The site on the Bradyrhizobium head-tail adaptor protein posed a mixed chemical problem. Its surface combined flexible, charged side chains with exposed backbone groups and small nonpolar residues, so a binder had to compete with water for polar partners while finding enough hydrocarbon to bury. All structures and binding outcomes described here were computed by a prediction model, not measured.

Target sequence: MTSAGDLRHRLGFFRRPVVSDGHGNVEGAFPADPEFSCSADVKVRFGGETVLAARLQGQQTATITVRRSVATLAVTTDWRIQDERDGTIWNIRSGPVDPDDGRMWLEFLCQSGVAT

Starting minibinder, 66 residues: NNPYESKEEEIIDLIKGIIYDKLDVKDIKENLKTGVMKDPELGKKSIAFTEKQIEQAKKKLKKVLQ

Here is the predicted structure of the unmutated complex.
């Protein structure tokens, strides 16, 4: 169970605007400001085949944990995260998931290191 | 089934949770005020939910301190 003492990061959550390219694609530029920010735990993952392949490409995989709220429940893989202290950009690969069915926390599987 | 090693650990965790929730509410309120938040209904619902969560944590804290 993640405790409140583990939320040492401040993360901004950015929602991608919907932009049609005529083929059903919905990618747009992320806004300059986050939709909301919250405290989070960021645990970088080191094992497993998928994580190893990402690291060979200069990427990091992390489990990001936040408080359960209406705002964090609305986050999808179309959103992006930025760490407000060090500027790290995290792409969301999956989630949100309630890790222990405790209805207090949500987890995202995230990947960083894709430049720019 | 108590996930904390001590009563003191539980108390500290409850207080930190309240602090984090208060910071999250403050941030959303500021984003609503400045118009940064594109979905203001999401913000209003999240504030209400999080304020309720803070009150529930305060009640639990009182019970632990008894």
């Amino acid at each position: 169970m993640t405790s409140a003492g583990d939320l040492r990061h401040r993360l901004g959550f950015f929602r991608r605007p919907v932009v049609s390219d005529g083929h059903g694609n919905v990618e747009g530029a992320f806004p300059a400001d986050p939709e909301f920010s919250c405290s989070a735990d960021v645990k970088v993952r080191f094992g497993g085949e998928t994580v190893l392949a990402a690291r060979l490409q200069g990427q990091q995989t992390a489990t990001i944990t936040v408080r359960r709220s209406v705002a964090t429940l609305a986050v999808t893989t179309d959103w992006r995260i930025q760490d407000e202290r060090d500027g790290t950009i995290w792409n969301i690969r999956s989630g949100p998931v309630d890790p222990d069915d405790g209805r207090m926390w949500l987890e995202f599987l995230c990947q960083s290191g894709v430049a720019t | 089934n108590n996930p904390y090693e001590s009563k003191e650990e539980e108390i500290i965790d409850l207080i930190k949770g309240i602090i984090y929730d208060k910071l999250d509410v403050k941030d959303i309120k500021e984003n609503l005020k400045t118009g940064v938040m594109k979905d203001p209904e999401l913000g209003k619902k999240s504030i209400a939910f999080t304020e309720k969560q803070i009150e529930q944590a305060k009640k639990k804290l009182k019970k632990v301190l008894q």

The starting design met the target with two helices and the loop between them. Each candidate carried an edit to the binder and was compared with the baseline, the best design up to that point.

The first candidate, Asp24Tyr, ranked far worse than the starting design. In the baseline, this aspartate on the first helix formed a salt bridge with target Arg10 and rested against target Cys38. With tyrosine there, the binder could not be placed with confidence. Trading a compact anion for a bulky neutral ring probably deprived the arginine of a charge partner.

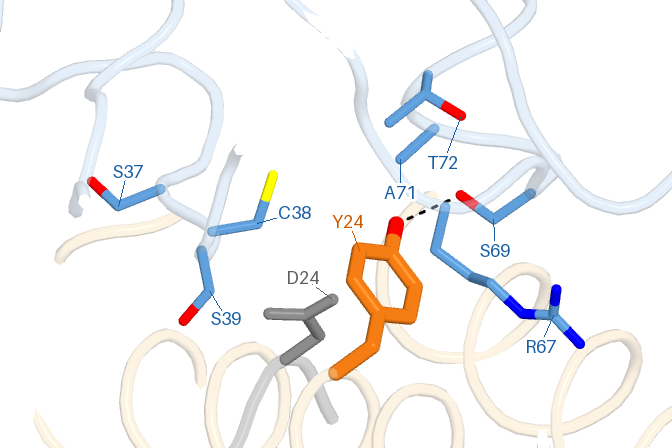
Asp24Tyr is shown with the old side chain in gray, the new one in orange and target residues, including Ser37, Cys38 and Ser39, in blue. Each close-up shows one of several predicted models, with close polar atoms joined by dashes; a bond that most other predictions lack is treated as absent in the text.

Ser46Ala, on the second helix, also ranked far worse. The serine had nestled against target Val70 and Ala71 and made a hydrogen bond to the latter's backbone. Alanine is similarly small but has no hydroxyl, so the absence of a reliable modelled complex suggested that this polar group mattered.

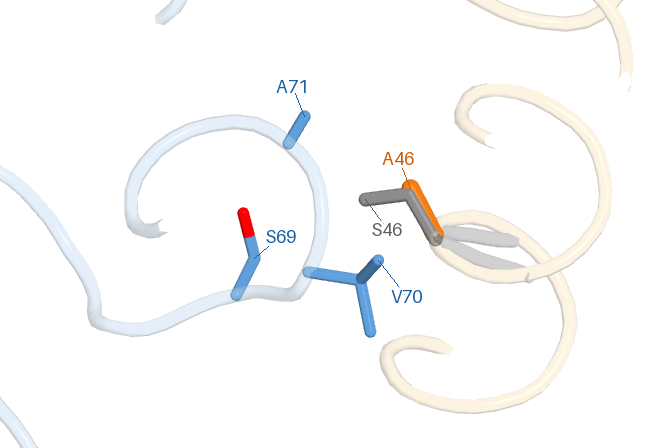
Ser46Ala is overlaid on the earlier design's pose beside target Ser69, Val70 and Ala71.

One helical turn further along, Thr50Asn gave a far worse ranking. The threonine had only grazed target Ser69, yet the asparagine candidate had no dependable binding arrangement. So faint a contact did not explain so large a drop.

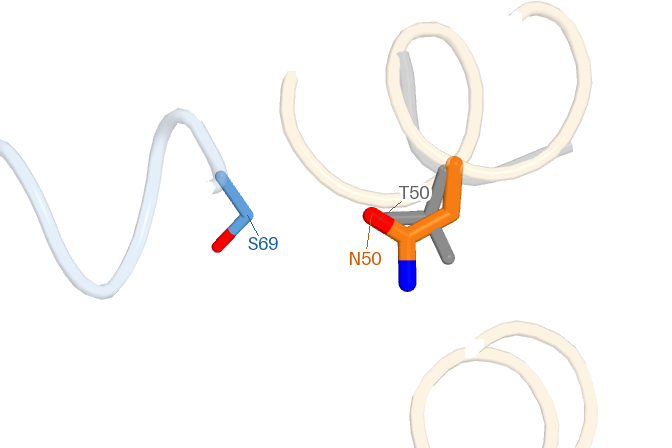
Thr50Asn is shown next to target Ser69.

The Ile28Leu candidate ranked worse. Both isomers made only marginal contact with target Phe36 from the first helix. Elsewhere, binder Asp24 gained a hydrogen bond to the backbone of target Ser39, and binder Phe49 exchanged its contact with target Val70 for one with Arg68. Moving the side-chain branch may have altered how the helices sat on the target.

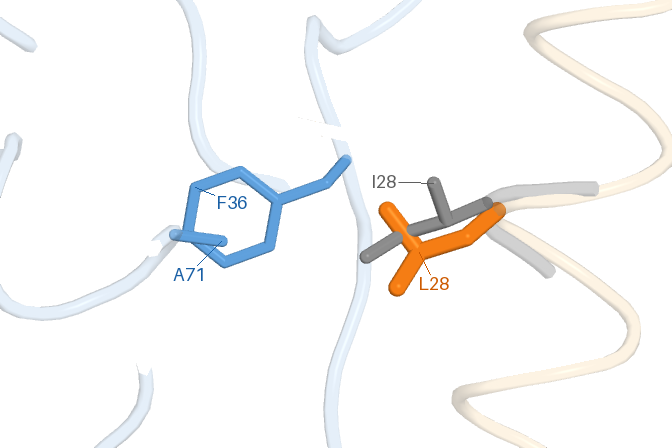
Ile28Leu appears with target Phe36 and Ala71.

Leu23Phe, also on the first helix, likewise ranked worse. The leucine had lain just within reach of target Arg10, and with phenylalanine the binder's position became uncertain. The ring may have been hard to accommodate, although the contacts gave no clear cause.

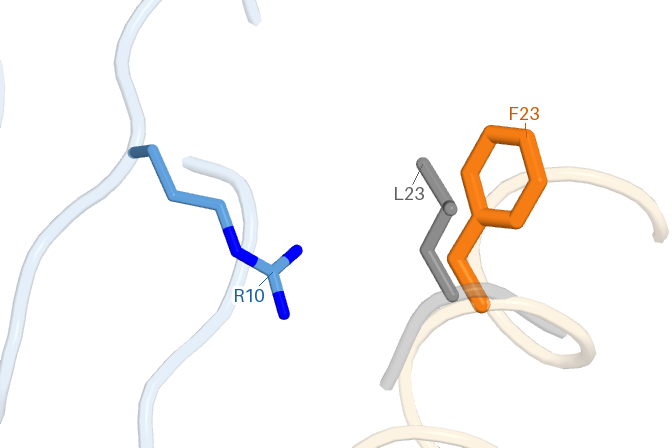
Leu23Phe is shown near target Arg10.

With Asp24Ser, the design ranked far worse. Serine could not reproduce the salt bridge to target Arg10, and no convincing complex emerged. Because a small neutral residue had fared as poorly as the large tyrosine, loss of the negative charge was a likelier common cause than crowding.

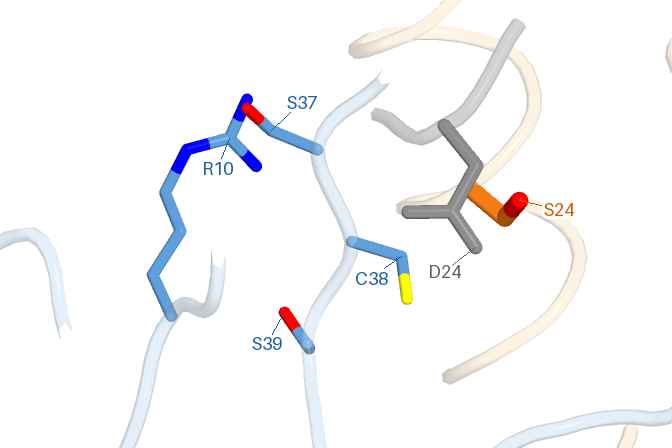
Asp24Ser is drawn with target Arg10, Ser37, Cys38 and Ser39.

Ser46Leu ranked far worse as well. Leucine offered more hydrocarbon to target Val70 and Ala71, but its side chain could not bond to their backbone, and the docking was unreliable. Taken with the alanine result, this pointed to a need for the hydroxyl, with leucine's bulk a possible further penalty.

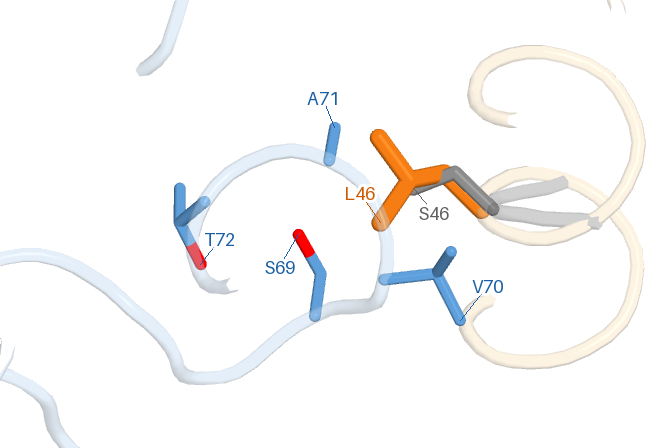
Ser46Leu is superimposed on the earlier design's pose alongside target Ser69, Val70, Ala71 and Thr72.

The next candidate, Asp21Phe, ranked far worse than the baseline. The edit removed a salt bridge between the first helix and target Arg67, and left the binder without a well-defined placement. Aromatic rings can stack against arginine, but here that possibility apparently did not make up for the carboxylate.

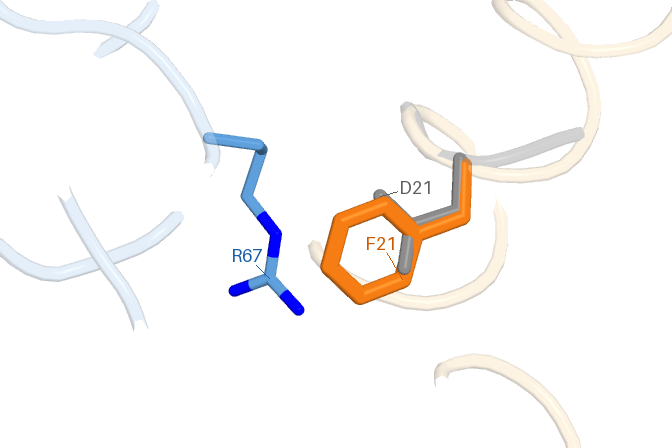
Asp21Phe is laid onto the earlier design's pose next to target Arg67.

Phe49Tyr, on the second helix, ranked far better and became the baseline. The phenylalanine had lain against target Ser69 and Val70. Tyrosine kept both contacts and added packing and a hydrogen bond with target Arg68. The two residues differ only by a hydroxyl, so the gain plausibly came from reaching a polar partner while preserving the fit of the ring.

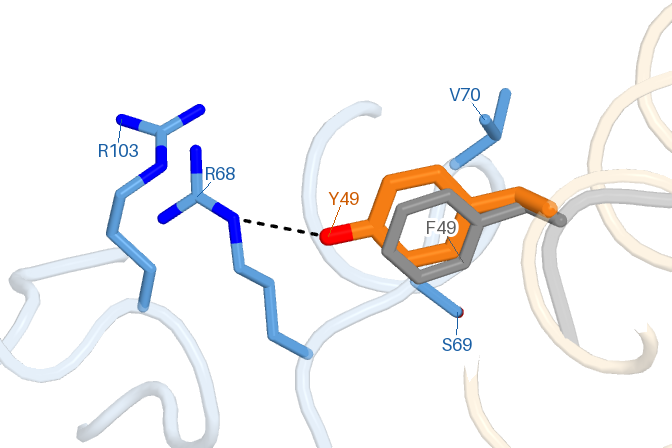
Phe49Tyr is shown among target Arg68, Ser69, Val70 and Arg103.

Added to this baseline, Met37Phe ranked far worse. The methionine, in the connecting loop, had leaned on target Glu35, whereas the phenylalanine candidate yielded no trustworthy complex. A flexible, unbranched chain may have followed the surface there more readily than a rigid ring.

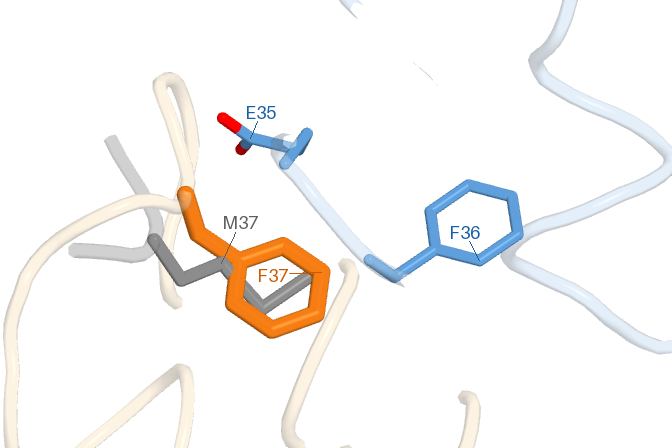
Met37Phe is overlaid on the earlier design's pose with target Glu35 and Phe36.

Tyr20Met also produced a far worse ranking. From the first helix, the tyrosine had hydrogen-bonded to the backbone of target Leu7 and pressed against target Leu7, Ser39 and Arg67. Methionine merely brushed target Ala4, Leu7 and Ser39. Although binder Asp13 gained a hydrogen bond to the backbone of target Ala4, binder Tyr49 and Gln53 lost their hydrogen bonds with target Arg68, and Tyr49 no longer packed against it. Tyr20 therefore seemed to help position the second helix as well as its own.

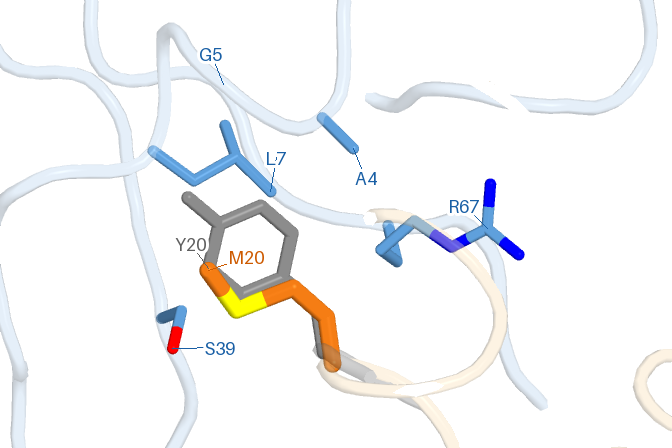
Tyr20Met appears with target Ala4, Gly5, Leu7, Ser39 and Arg67.

The Glu5Lys candidate ranked better, and the edit was carried forward alongside Phe49Tyr. Neither residue, in the loop near the binder's amino terminus, had any persistent contact with the target, so the interface did not account for the gain. An indirect effect of the charge reversal on the binder itself was one possibility.

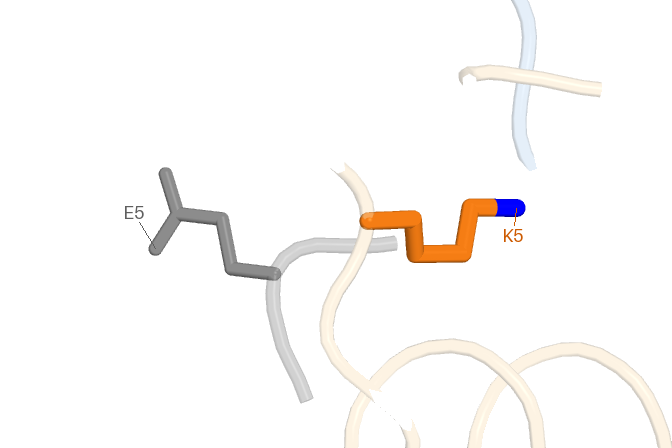
Glu5Lys is shown with no target residue close enough to be drawn.

Against the updated baseline, Met37Lys ranked far worse. The edit replaced the side chain that had rested on target Glu35, and despite the prospect of pairing opposite charges, the predicted arrangement was uncertain. Lysine is flexible but charged, and phenylalanine nonpolar but rigid, which suggested that this position needed both flexibility and nonpolar character.

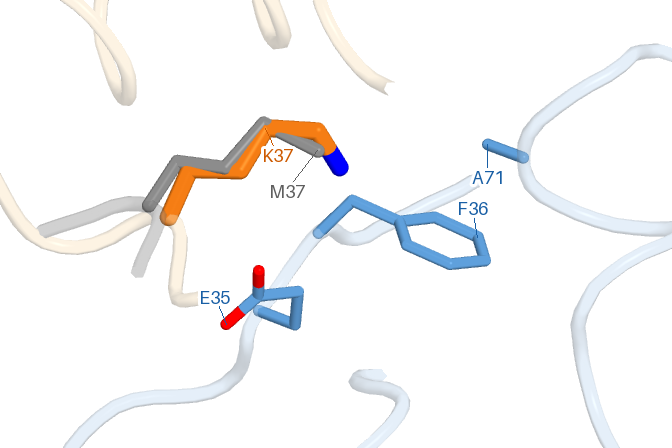
Met37Lys is superimposed on the earlier design's pose near target Glu35, Phe36 and Ala71.

Asp13Phe left the ranking essentially unchanged and was not adopted. The aspartate on the first helix had sat against target Ala4, while the phenylalanine only skimmed target Thr2 and Gly5. Tolerance of so different a side chain implied that this contact near the target's amino terminus contributed little.

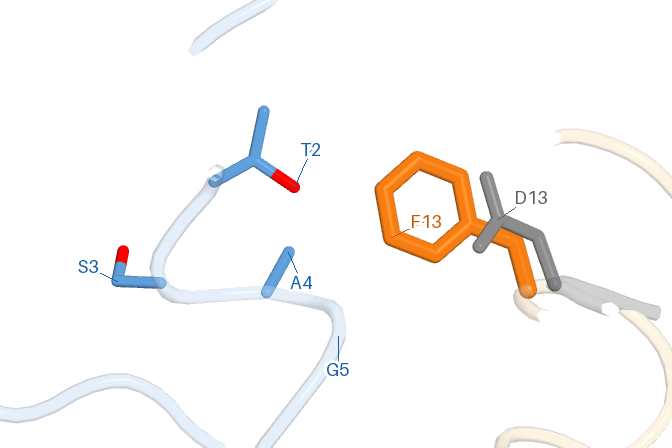
Asp13Phe is drawn beside target Thr2, Ser3, Ala4 and Gly5.

Gly17Trp, a turn further along that helix, ranked far worse. Glycine had scarcely met target Arg67, whereas tryptophan packed against target Ala4, Arg67 and Trp105. New contacts also formed elsewhere, including a hydrogen bond from binder Asn31 to the backbone of target Pro34. However, binder Lys16 lost its salt bridge with target Asp6, binder Tyr20 its packing with target Arg67, and binder Ser46 its hydrogen bond with target Ser69. The large indole probably displaced interactions more valuable than those it created.

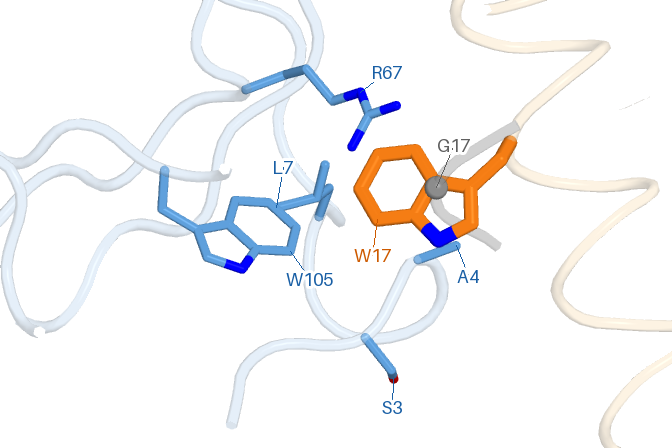
Gly17Trp is shown with target Ser3, Ala4, Leu7, Arg67 and Trp105.

In the connecting loop, Asp39Gly ranked far worse. The aspartate had formed a salt bridge with target Arg15 while its backbone hydrogen-bonded to target Glu35. The glycine candidate could not be docked reliably. Removing the side chain eliminated the charge pair and may also have loosened the loop that presented the backbone bond.

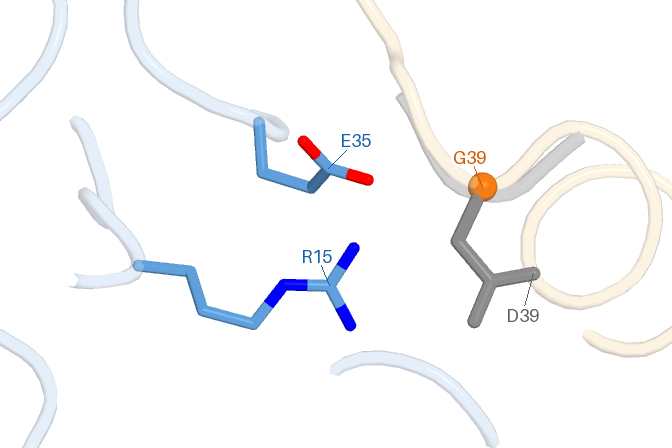
Asp39Gly is laid onto the earlier design's pose beside target Arg15 and Glu35.

The design carrying Ile28Tyr ranked far worse. In the baseline, the isoleucine touched target Phe36 and Ala71 only lightly, and with tyrosine no binding mode was predicted with confidence. Since leucine had also lowered the ranking, though by less, the position appeared to depend on isoleucine's shape more than its sparse target contacts indicated.

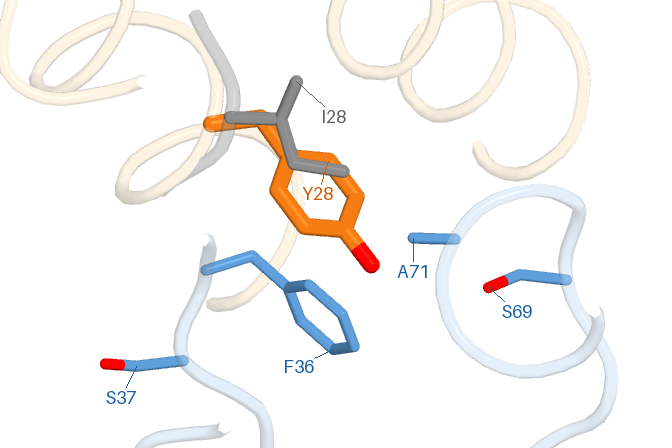
Ile28Tyr appears with target Phe36, Ser37, Ser69 and Ala71.

Tyr20Phe ranked far worse than the baseline. The ring still lay against target Leu7 and Ser39, but it lost the hydrogen bond to the Leu7 backbone and the contact with target Arg67. Binder Asp21 gained packing against that arginine, while binder Asp27 lost its packing and hydrogen bond with target Ser37. Phenylalanine and methionine both lack a hydroxyl, which supported the inference that nonpolar contact alone was insufficient here.

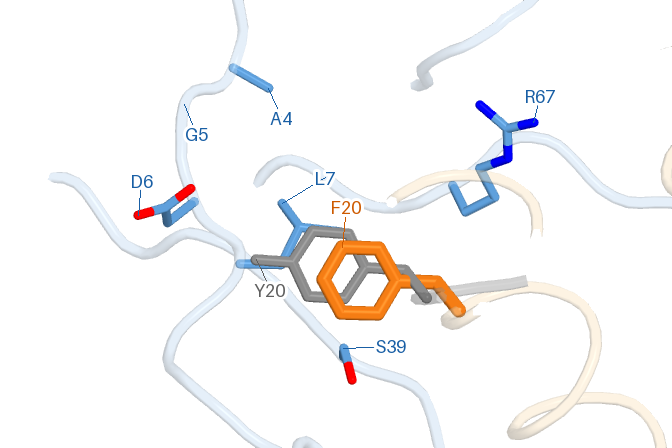
Tyr20Phe is shown among target residues including Leu7, Ser39 and Arg67.

The best design overall combined Phe49Tyr and Glu5Lys. It ranked far better than the starting design, and its interface was predicted with confidence.

Final sequence: NNPYKSKEEEIIDLIKGIIYDKLDVKDIKENLKTGVMKDPELGKKSIAYTEKQIEQAKKKLKKVLQ

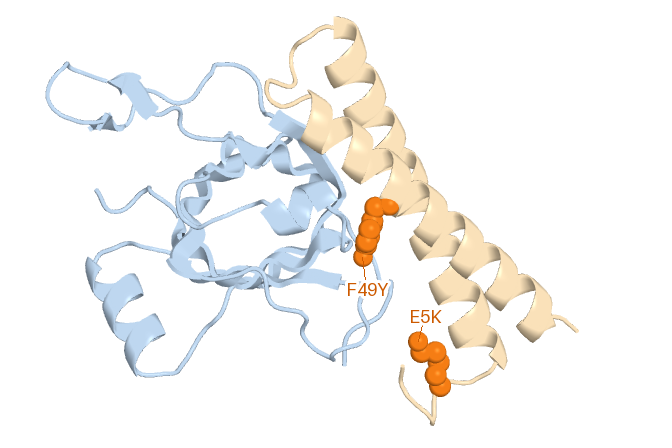
The whole final complex is shown with the target in pale blue, the binder in pale orange and the Glu5Lys and Phe49Tyr side chains as orange spheres.

The predictions favored a binder that met the target's arginines with carboxylates and its exposed backbone with hydroxyls. Aspartates at binder positions 21, 24 and 39 paired with target Arg67, Arg10 and Arg15, respectively. Binder Tyr20 and Ser46 bonded to the backbone of target Leu7 and Ala71, and binder Tyr49 supplied both a ring and a hydrogen bond for target Arg68. Nonpolar contact came from the binder's flexible Met37 and from its Leu42, which was never edited and covered target Val70, Ala71 and Ala74. Lysine was preferred to glutamate at binder position 5 for reasons that remained unclear, and position 13 tolerated a ring. The predictions disfavored removing the paired charges or the hydroxyls, adding a bulky side chain at binder Gly17, and treating the binder's Leu23, Ile28 or Thr50 as free to change merely because they made little contact with the target.